Engineer: The target is a putative thiol-disulfide oxidoreductase from Ilumatobacter: MTSIFSARRRPWAALCAAALLAVSSCGGDSGADGARLPEVDLTDADGNVVPSASLVGEPLVVNFWYSTCPPCTKEMREFAAVHAERGDDVRFIGINPLDDGPSMVEFAAERGVTYELLRDELAEMQTELEITSFPVTLFVTSDGTILEQTGVIDEAGLESRIDELLDADGDASA

The starting design is a 70-residue minibinder: QKFSIEEQLKDIFYIMQQPKEDIKELIREFKEKYNAKDVLEFYIQNIGKKIDSFDELIEKYEEFIKKKNQ

The two are predicted to dock like this:
């Protein structure tokens, strides 16, 4: 009989305006200046905690995906190819809110991905970023600022945004 | 233990109405209670979307399952 709702002691009739909270965040499209990579606990494939704050310090390409998302998996070989060329210039990180660690690693490896994979097992980072469709790619400066957020992206688009990220990051450090 | 899809969807609908700061713990409790990968996948696709009623949620879930089984 015990529902997860009973632990909160909130009546079902509390039709809280959770929608009001979501409406206040409508400006989260690409080009949002000053938005920062959310600080949450991620986990690696083995279940070790990886705080997202520990990723900040170098330019990042952060890709949100899961294995049963067809457009996510279609772009993975292009990500793998660009990572082979540009991975010394920017750090690639795949973030997966759905798959278990072994499944995540196996699916990505079959598509040539060798970069770091983390789990957002409670969908906390996805929720903070208000990600409503997959895939999503973030381009994050070394100080943790989200320079751009894109949906589906091809190799040329990824290369172009990496160039823009490195230009912006170099300017900040000057 | 097997739970009906309706029970899972009622809990997800409730979670979707909650403030962001409450969602993390509610999702942990949901995952402890249910072995519900399909409902979780549906939830992940609909985070941040406005779903005004449980009937609308059920319609969207049925569309999701139909597409997934194609």
């Amino acid at each position: 009989m015990t529902s997860i709702f009973s632990a909160r002691r909130r009546p079902w009739a509390a039709l809280c305006a959770a929608a009001l909270l979501a409406v206040s965040s409508c400006g989260g499209d690409s080009g949002a200046d000053g938005a920062r990579l959310p600080e949450v606990d991620l986990t690696d494939a083995d279940g070790n905690v990886v705080p997202s704050a520990s990723l900040v310090g170098e330019p990042l390409v952060v890709n949100f995906w899961y294995s049963t998302c067809p457009p996510c998996t279609k772009e993975m070989r292009e990500f793998a190819a660009v990572h082979a060329e540009r991975g010394d210039d920017v750090r690639f990180i795949g973030i997966n809110p759905l798959d278990d660690g072994p499944s995540m690693v196996e699916f990505a490896a079959e598509r040539g991905v060798t970069y770091e994979l983390l789990r957002d097992e409670l969908a906390e980072m996805q929720t903070e970023l208000e990600i409503t469709s997959f895939p999503v790619t973030l381009f994050v400066t070394s100080d943790g600022t989200i320079l751009e957020q894109t949906g589906v992206i091809d190799e040329a688009g990824l290369e172009s945004r990496i160039d823009e990220l490195l230009d912006a990051d170099g300017d900040a450090s000057a | 233990q097997k739970f009906s899809i309706e029970e899972q969807l009622k809990d997800i609908f409730y979670i979707m109405q909650q403030p962001k700061e409450d969602i993390k713990e509610l999702i942990r409790e949901f995952k402890e209670k249910y072995n519900a990968k399909d409902v979780l996948e549906f939830y992940i696709q609909n985070i941040g979307k406005k779903i005004d009623s449980f009937d609308e949620l059920i319609e969207k879930y049925e569309e999701f399952i139909k597409k997934k089984n194609q």

Where do they meet?

Analyst: All structures and outcomes here are computed, not measured. The binder's second helix lies against target Leu122, Glu124, Thr127 and Glu130. Its third helix meets target loops carrying Tyr66, Thr68, Leu98, Asp99 and Phe134, and the following binder loop reaches target Gln126 and Thr132.

Engineer: Binder Lys50, in that loop, makes no lasting target contact. Does Lys50→Gly improve recognition?

Analyst: No, predicted recognition worsens sharply, and the mutant has no reliable pose. No lost contact explains this, though glycine may make the loop too flexible.

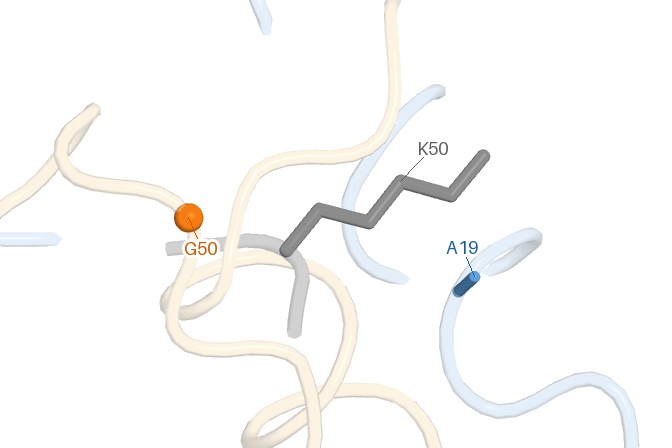
Lys50→Gly is overlaid on the parent's pose near target Ala19, with the old side chain gray, the new residue orange and the target blue. Each close-up shows one of several predicted models, with close polar atoms joined by dashes; the description keeps to bonds found in a majority of the models.

Engineer: Binder Ile23, in the second helix, grazes target Thr127. What should Ile23→Asn do to engagement?

Analyst: Stronger engagement is predicted, so this becomes the parent. Asparagine also just grazes Thr127, but the pose shifts, and binder Lys20 trades its salt bridge with target Glu130 for one with Glu128. The benefit may be indirect.

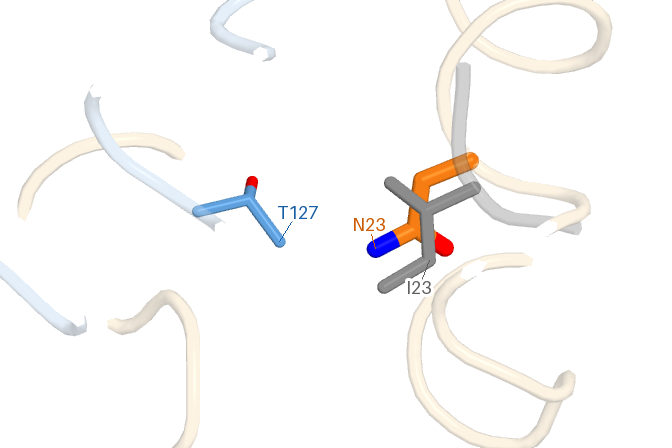
Ile23→Asn is shown beside target Thr127.

Engineer: Binder Lys37, in the third helix, rests on target Leu98 and forms a salt bridge with Asp99. Would Lys37→Arg be worth keeping?

Analyst: Yes, predicted binding improves, and it carries forward. In a shifted pose, arginine keeps both contacts and adds hydrogen bonds to target Ser67 and Thr68. Its broad guanidinium group probably serves the acid and the hydroxyls at once.

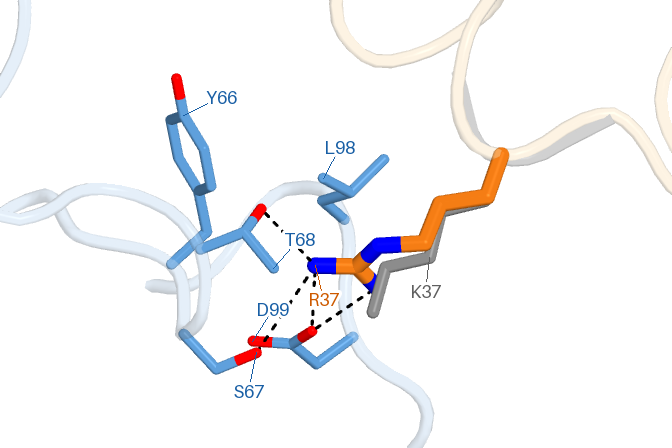
Lys37→Arg is shown with target Ser67, Thr68, Leu98 and Asp99, the old binder overlaid on the new pose.

Engineer: Binder Gly48, in the loop, has no consistent target partner. Would Gly48→His help or hurt?

Analyst: It is predicted to hurt, so glycine stays. Histidine packs against target Thr127, Glu130 and Thr132 and hydrogen-bonds to the Thr127 backbone. The pose moves, however, and accommodating the ring may cost more than those contacts repay.

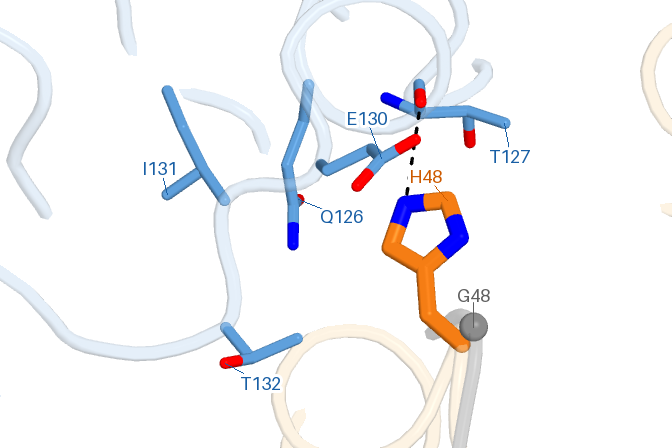
Gly48→His is shown with target Thr127, Glu130 and Thr132.

Engineer: Binder Tyr14, in the first helix, leans on target Trp12, while binder Asn46, in the third, has no regular target contact. Does Tyr14→Glu/Asn46→Tyr improve recognition?

Analyst: No, modelled recognition worsens, and the parent stands. Neither new residue holds a target contact. Losing the aromatic packing could matter, but the two effects cannot be separated here.

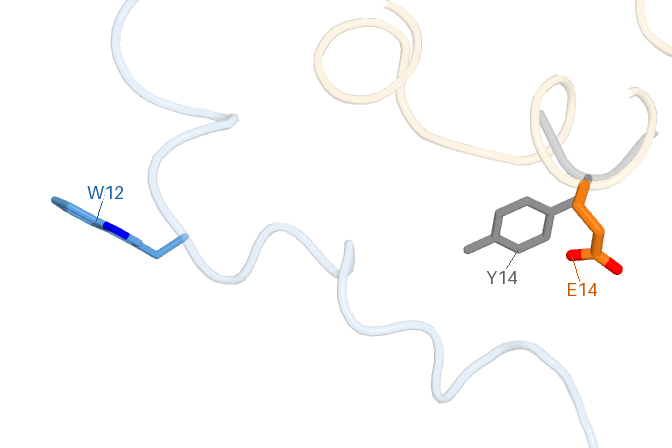
Tyr14→Glu is shown beside target Trp12.

Engineer: Binder Glu41, in the third helix, lies against target Tyr66 and Leu98 and hydrogen-bonds to Thr68. What do you expect from Glu41→His?

Analyst: Far weaker predicted engagement, so it is dropped. No dependable pose emerges. A shorter, rigid ring probably cannot match glutamate's combination of packing and reach to the hydroxyl.

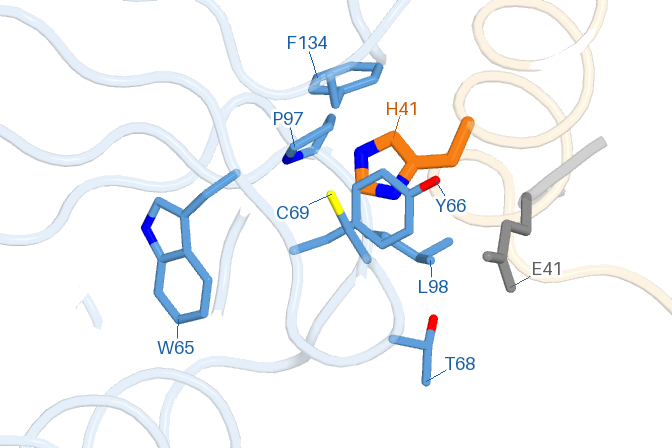
Glu41→His is overlaid on the parent's pose near target Tyr66, Thr68 and Leu98.

Engineer: Binder Asp22, in the second helix, only brushes target Cys16. Would Asp22→Gly be worth adopting?

Analyst: Not especially; computed binding barely changes, and aspartate stays. The pose shifts and the faint contact goes, suggesting it contributes little.

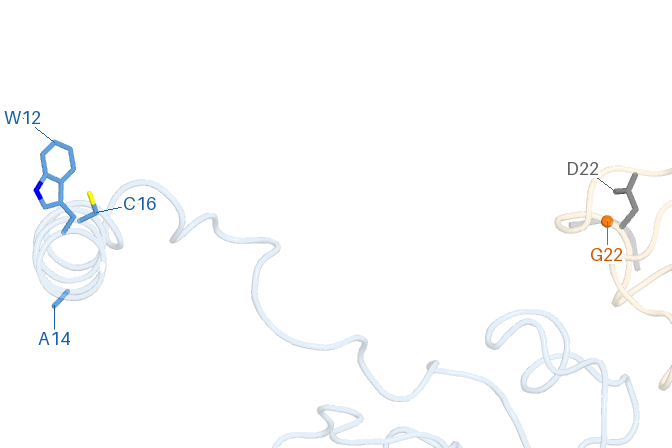
Asp22→Gly is shown with target Trp12, Ala14 and Cys16.

Engineer: Binder Ile47, in the loop, sits against target Gln126 and Thr127. Would Ile47→Gln help or hurt?

Analyst: Hurt badly, by the prediction, so the parent remains. Glutamine packs against Thr127 and hydrogen-bonds to it, but loses Gln126. Binder Lys20 regains its salt bridge to target Glu130, and binder Ile44 gains packing against target Gln126. These additions apparently cannot replace a nonpolar side chain covering this target helix.

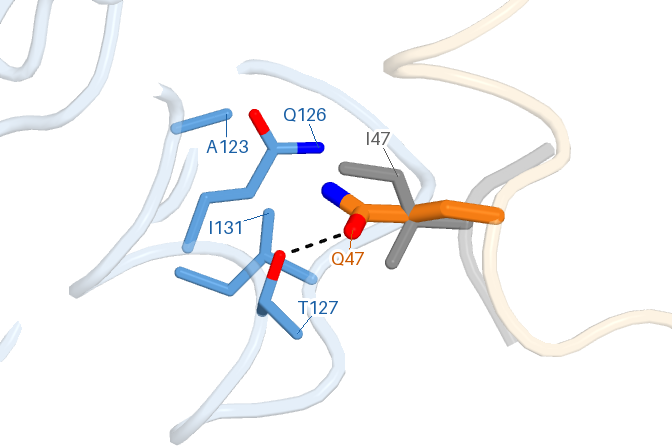
Ile47→Gln is shown with target Gln126 and Thr127.

Engineer: Binder Tyr14 still touches target Trp12, and binder Gln45, in the third helix, hydrogen-bonds to target Tyr66. Does Tyr14→Glu/Gln45→Asn improve recognition?

Analyst: Yes, predicted recognition improves, and both mutations join the parent. Glu14 has no persistent target contact in this mutant, while Asn45 keeps the Tyr66 bond. The shorter amide may hold that bond with less loss of freedom, but neither mutation appears alone, so the credit belongs to the pair.

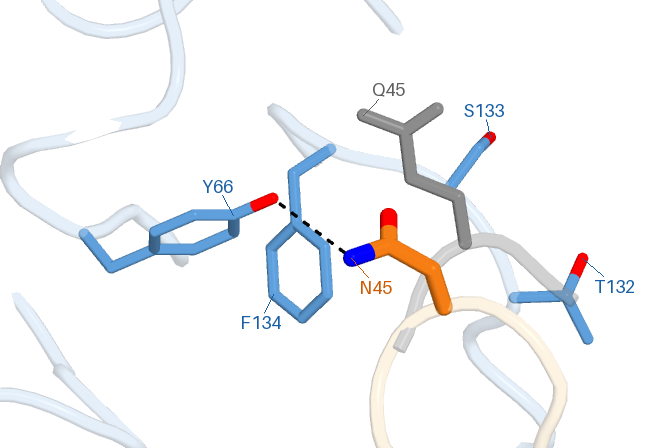
Gln45→Asn is shown with target Tyr66, Thr132, Ser133 and Phe134.

Engineer: Binder Arg37 contacts target Ser67, Thr68, Leu98 and Asp99. What would Arg37→Glu do to engagement?

Analyst: Weaker engagement is expected, so arginine stays. The pose shifts, the hydrogen bonds and salt bridge disappear, and glutamate merely skims Leu98. A negative charge likely sits poorly near Asp99.

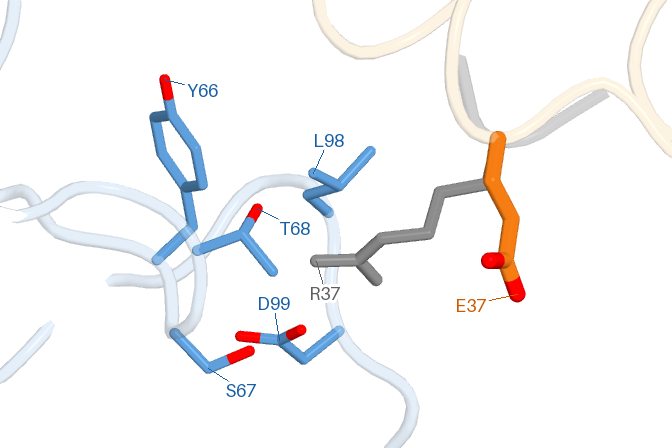
Arg37→Glu is shown with target Ser67, Thr68, Leu98 and Asp99.

Engineer: Back to binder Ile47, against target Gln126 and Thr127. Would Ile47→Met be worth keeping?

Analyst: Not especially; predicted binding is about the same, and isoleucine stays. Methionine keeps both contacts in a shifted pose. Set beside glutamine, it suggests that nonpolar character matters more here than exact shape.

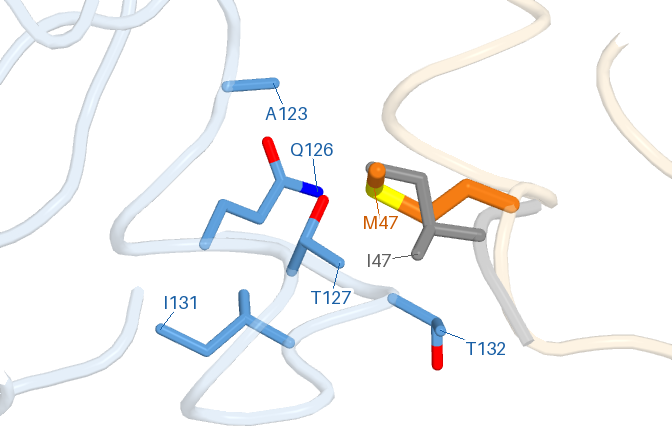
Ile47→Met is shown with target Gln126 and Thr127.

Engineer: Binder Glu6, in the first helix, has no stable target contact. Binder Glu41 now hydrogen-bonds to target Tyr66 and Thr68 while packing against Tyr66 and Leu98. Would Glu6→Ala/Glu41→Val help or hurt?

Analyst: The pair is predicted to hurt severely and is dropped. There is no trustworthy pose. Valine's side chain cannot make those hydrogen bonds, a plausible cause, though Ala6 may contribute.

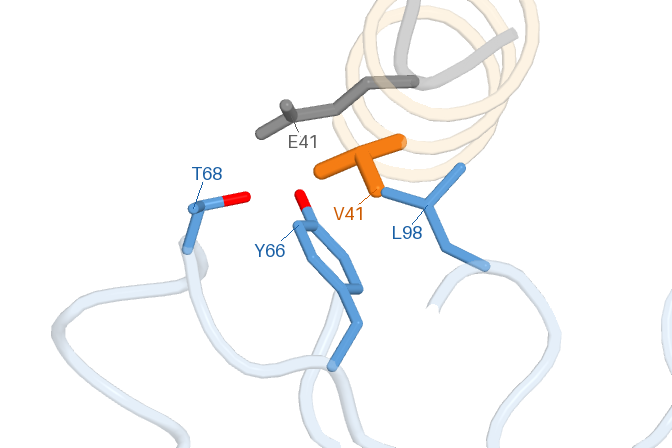
Glu41→Val is overlaid on the parent's pose near target Tyr66, Thr68 and Leu98.

Engineer: Binder Ile27, in the second helix, rests on target Leu122, and binder Glu41 has those same partners. Does Ile27→Leu/Glu41→Phe improve recognition?

Analyst: No, computed recognition is far worse, so the parent stands. Again no convincing pose appears. Phenylalanine lacks the carboxylate and may crowd the site, but its effect cannot be separated from that of Leu27.

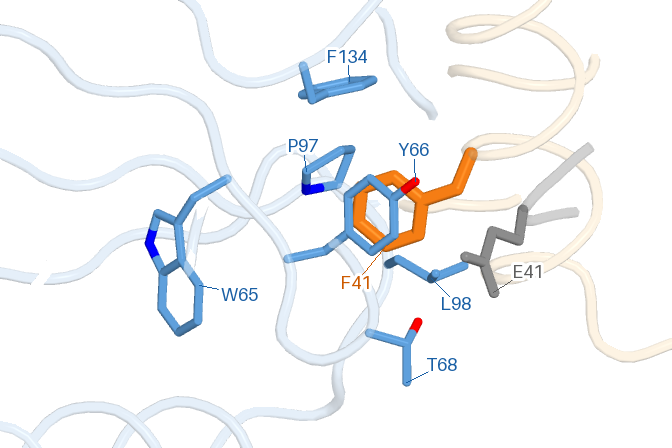
Glu41→Phe is overlaid on the parent's pose near target Tyr66, Thr68, Leu98 and Phe134.

Engineer: Binder Phe30, in the second helix, makes no sustained target contact. What do you predict for Phe30→Ile?

Analyst: Weaker engagement is predicted, so it is not kept. Isoleucine finds no lasting target partner either, and the pose shifts. A smaller, branched side chain might disturb the binder's own packing.

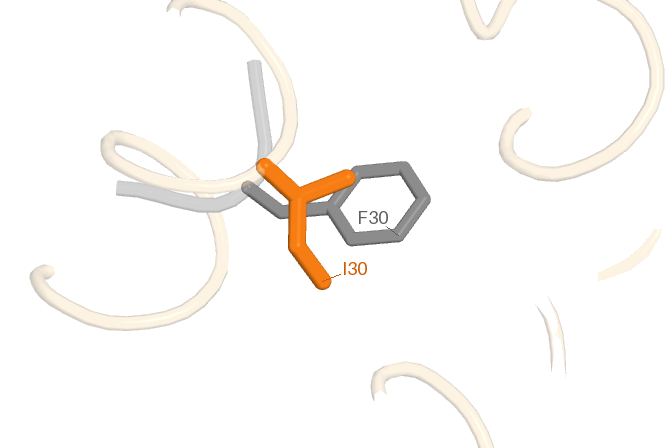
Phe30→Ile is shown with the old binder overlaid on the new pose and no target residue close enough to draw.

Engineer: At that same position, would Phe30→Tyr be worth keeping?

Analyst: Yes, modelled binding improves, and it joins the parent. Tyrosine also lacks a regular target contact, so the contacts don't explain the gain. Given the isoleucine result, an aromatic ring may support the fold, with the hydroxyl helping indirectly.

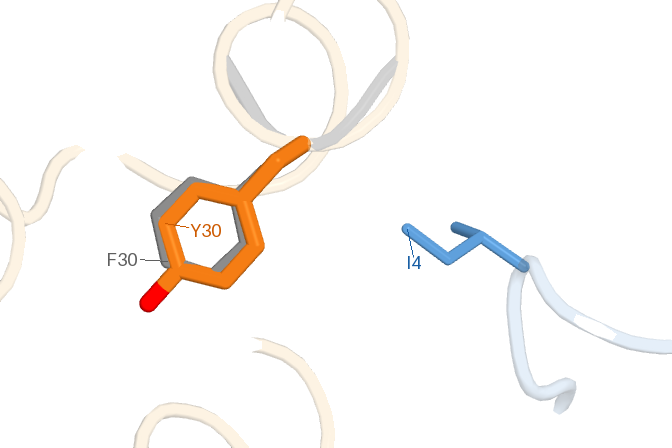
Phe30→Tyr is shown near target Ile4, the old binder overlaid on the new pose.

Engineer: Which design is best overall?

Analyst: The one carrying Tyr14→Glu/Ile23→Asn/Phe30→Tyr/Lys37→Arg/Gln45→Asn. It is predicted to bind far better than the start, with a confidently modelled interface. Its sequence is: QKFSIEEQLKDIFEIMQQPKEDNKELIREYKEKYNARDVLEFYINNIGKKIDSFDELIEKYEEFIKKKNQ

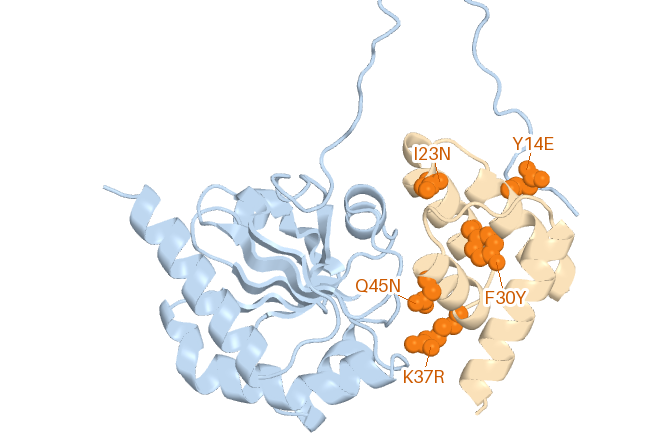
The final complex is shown with the target pale blue, the binder pale orange and the side chains that differ from the start as orange spheres.

Engineer: What does this target want from a binder?

Analyst: The predictions favor a third helix that supplies both polar contacts and packing. Binder Arg37 pairs with target Asp99, and both it and binder Glu41 rest on target Leu98 and hydrogen-bond to Thr68. Binder Ile44 covers target Tyr66, Leu98 and Phe134, while an amide at binder position 45 bonds to Tyr66. In the binder's loop, position 47 suits isoleucine or methionine against target Gln126 and Thr127.

On the second helix, binder Lys24, Ile27 and Arg28 gather around target Leu122, and Lys24 pairs with target Glu124, though no mutant isolates those contacts. Binder Asn23 and Tyr30 are favored for reasons that seem indirect. In the final model, binder Glu14 and Ile15 also touch target Phe5.

The predictions disfavor replacing binder Glu41, since every mutant lacking it fares far worse. They also argue against glutamate at binder position 37, glutamine at 47, histidine at 48, glycine at 50 and isoleucine at 30. As the loop mutants show, an added hydrogen bond does not by itself improve predicted binding.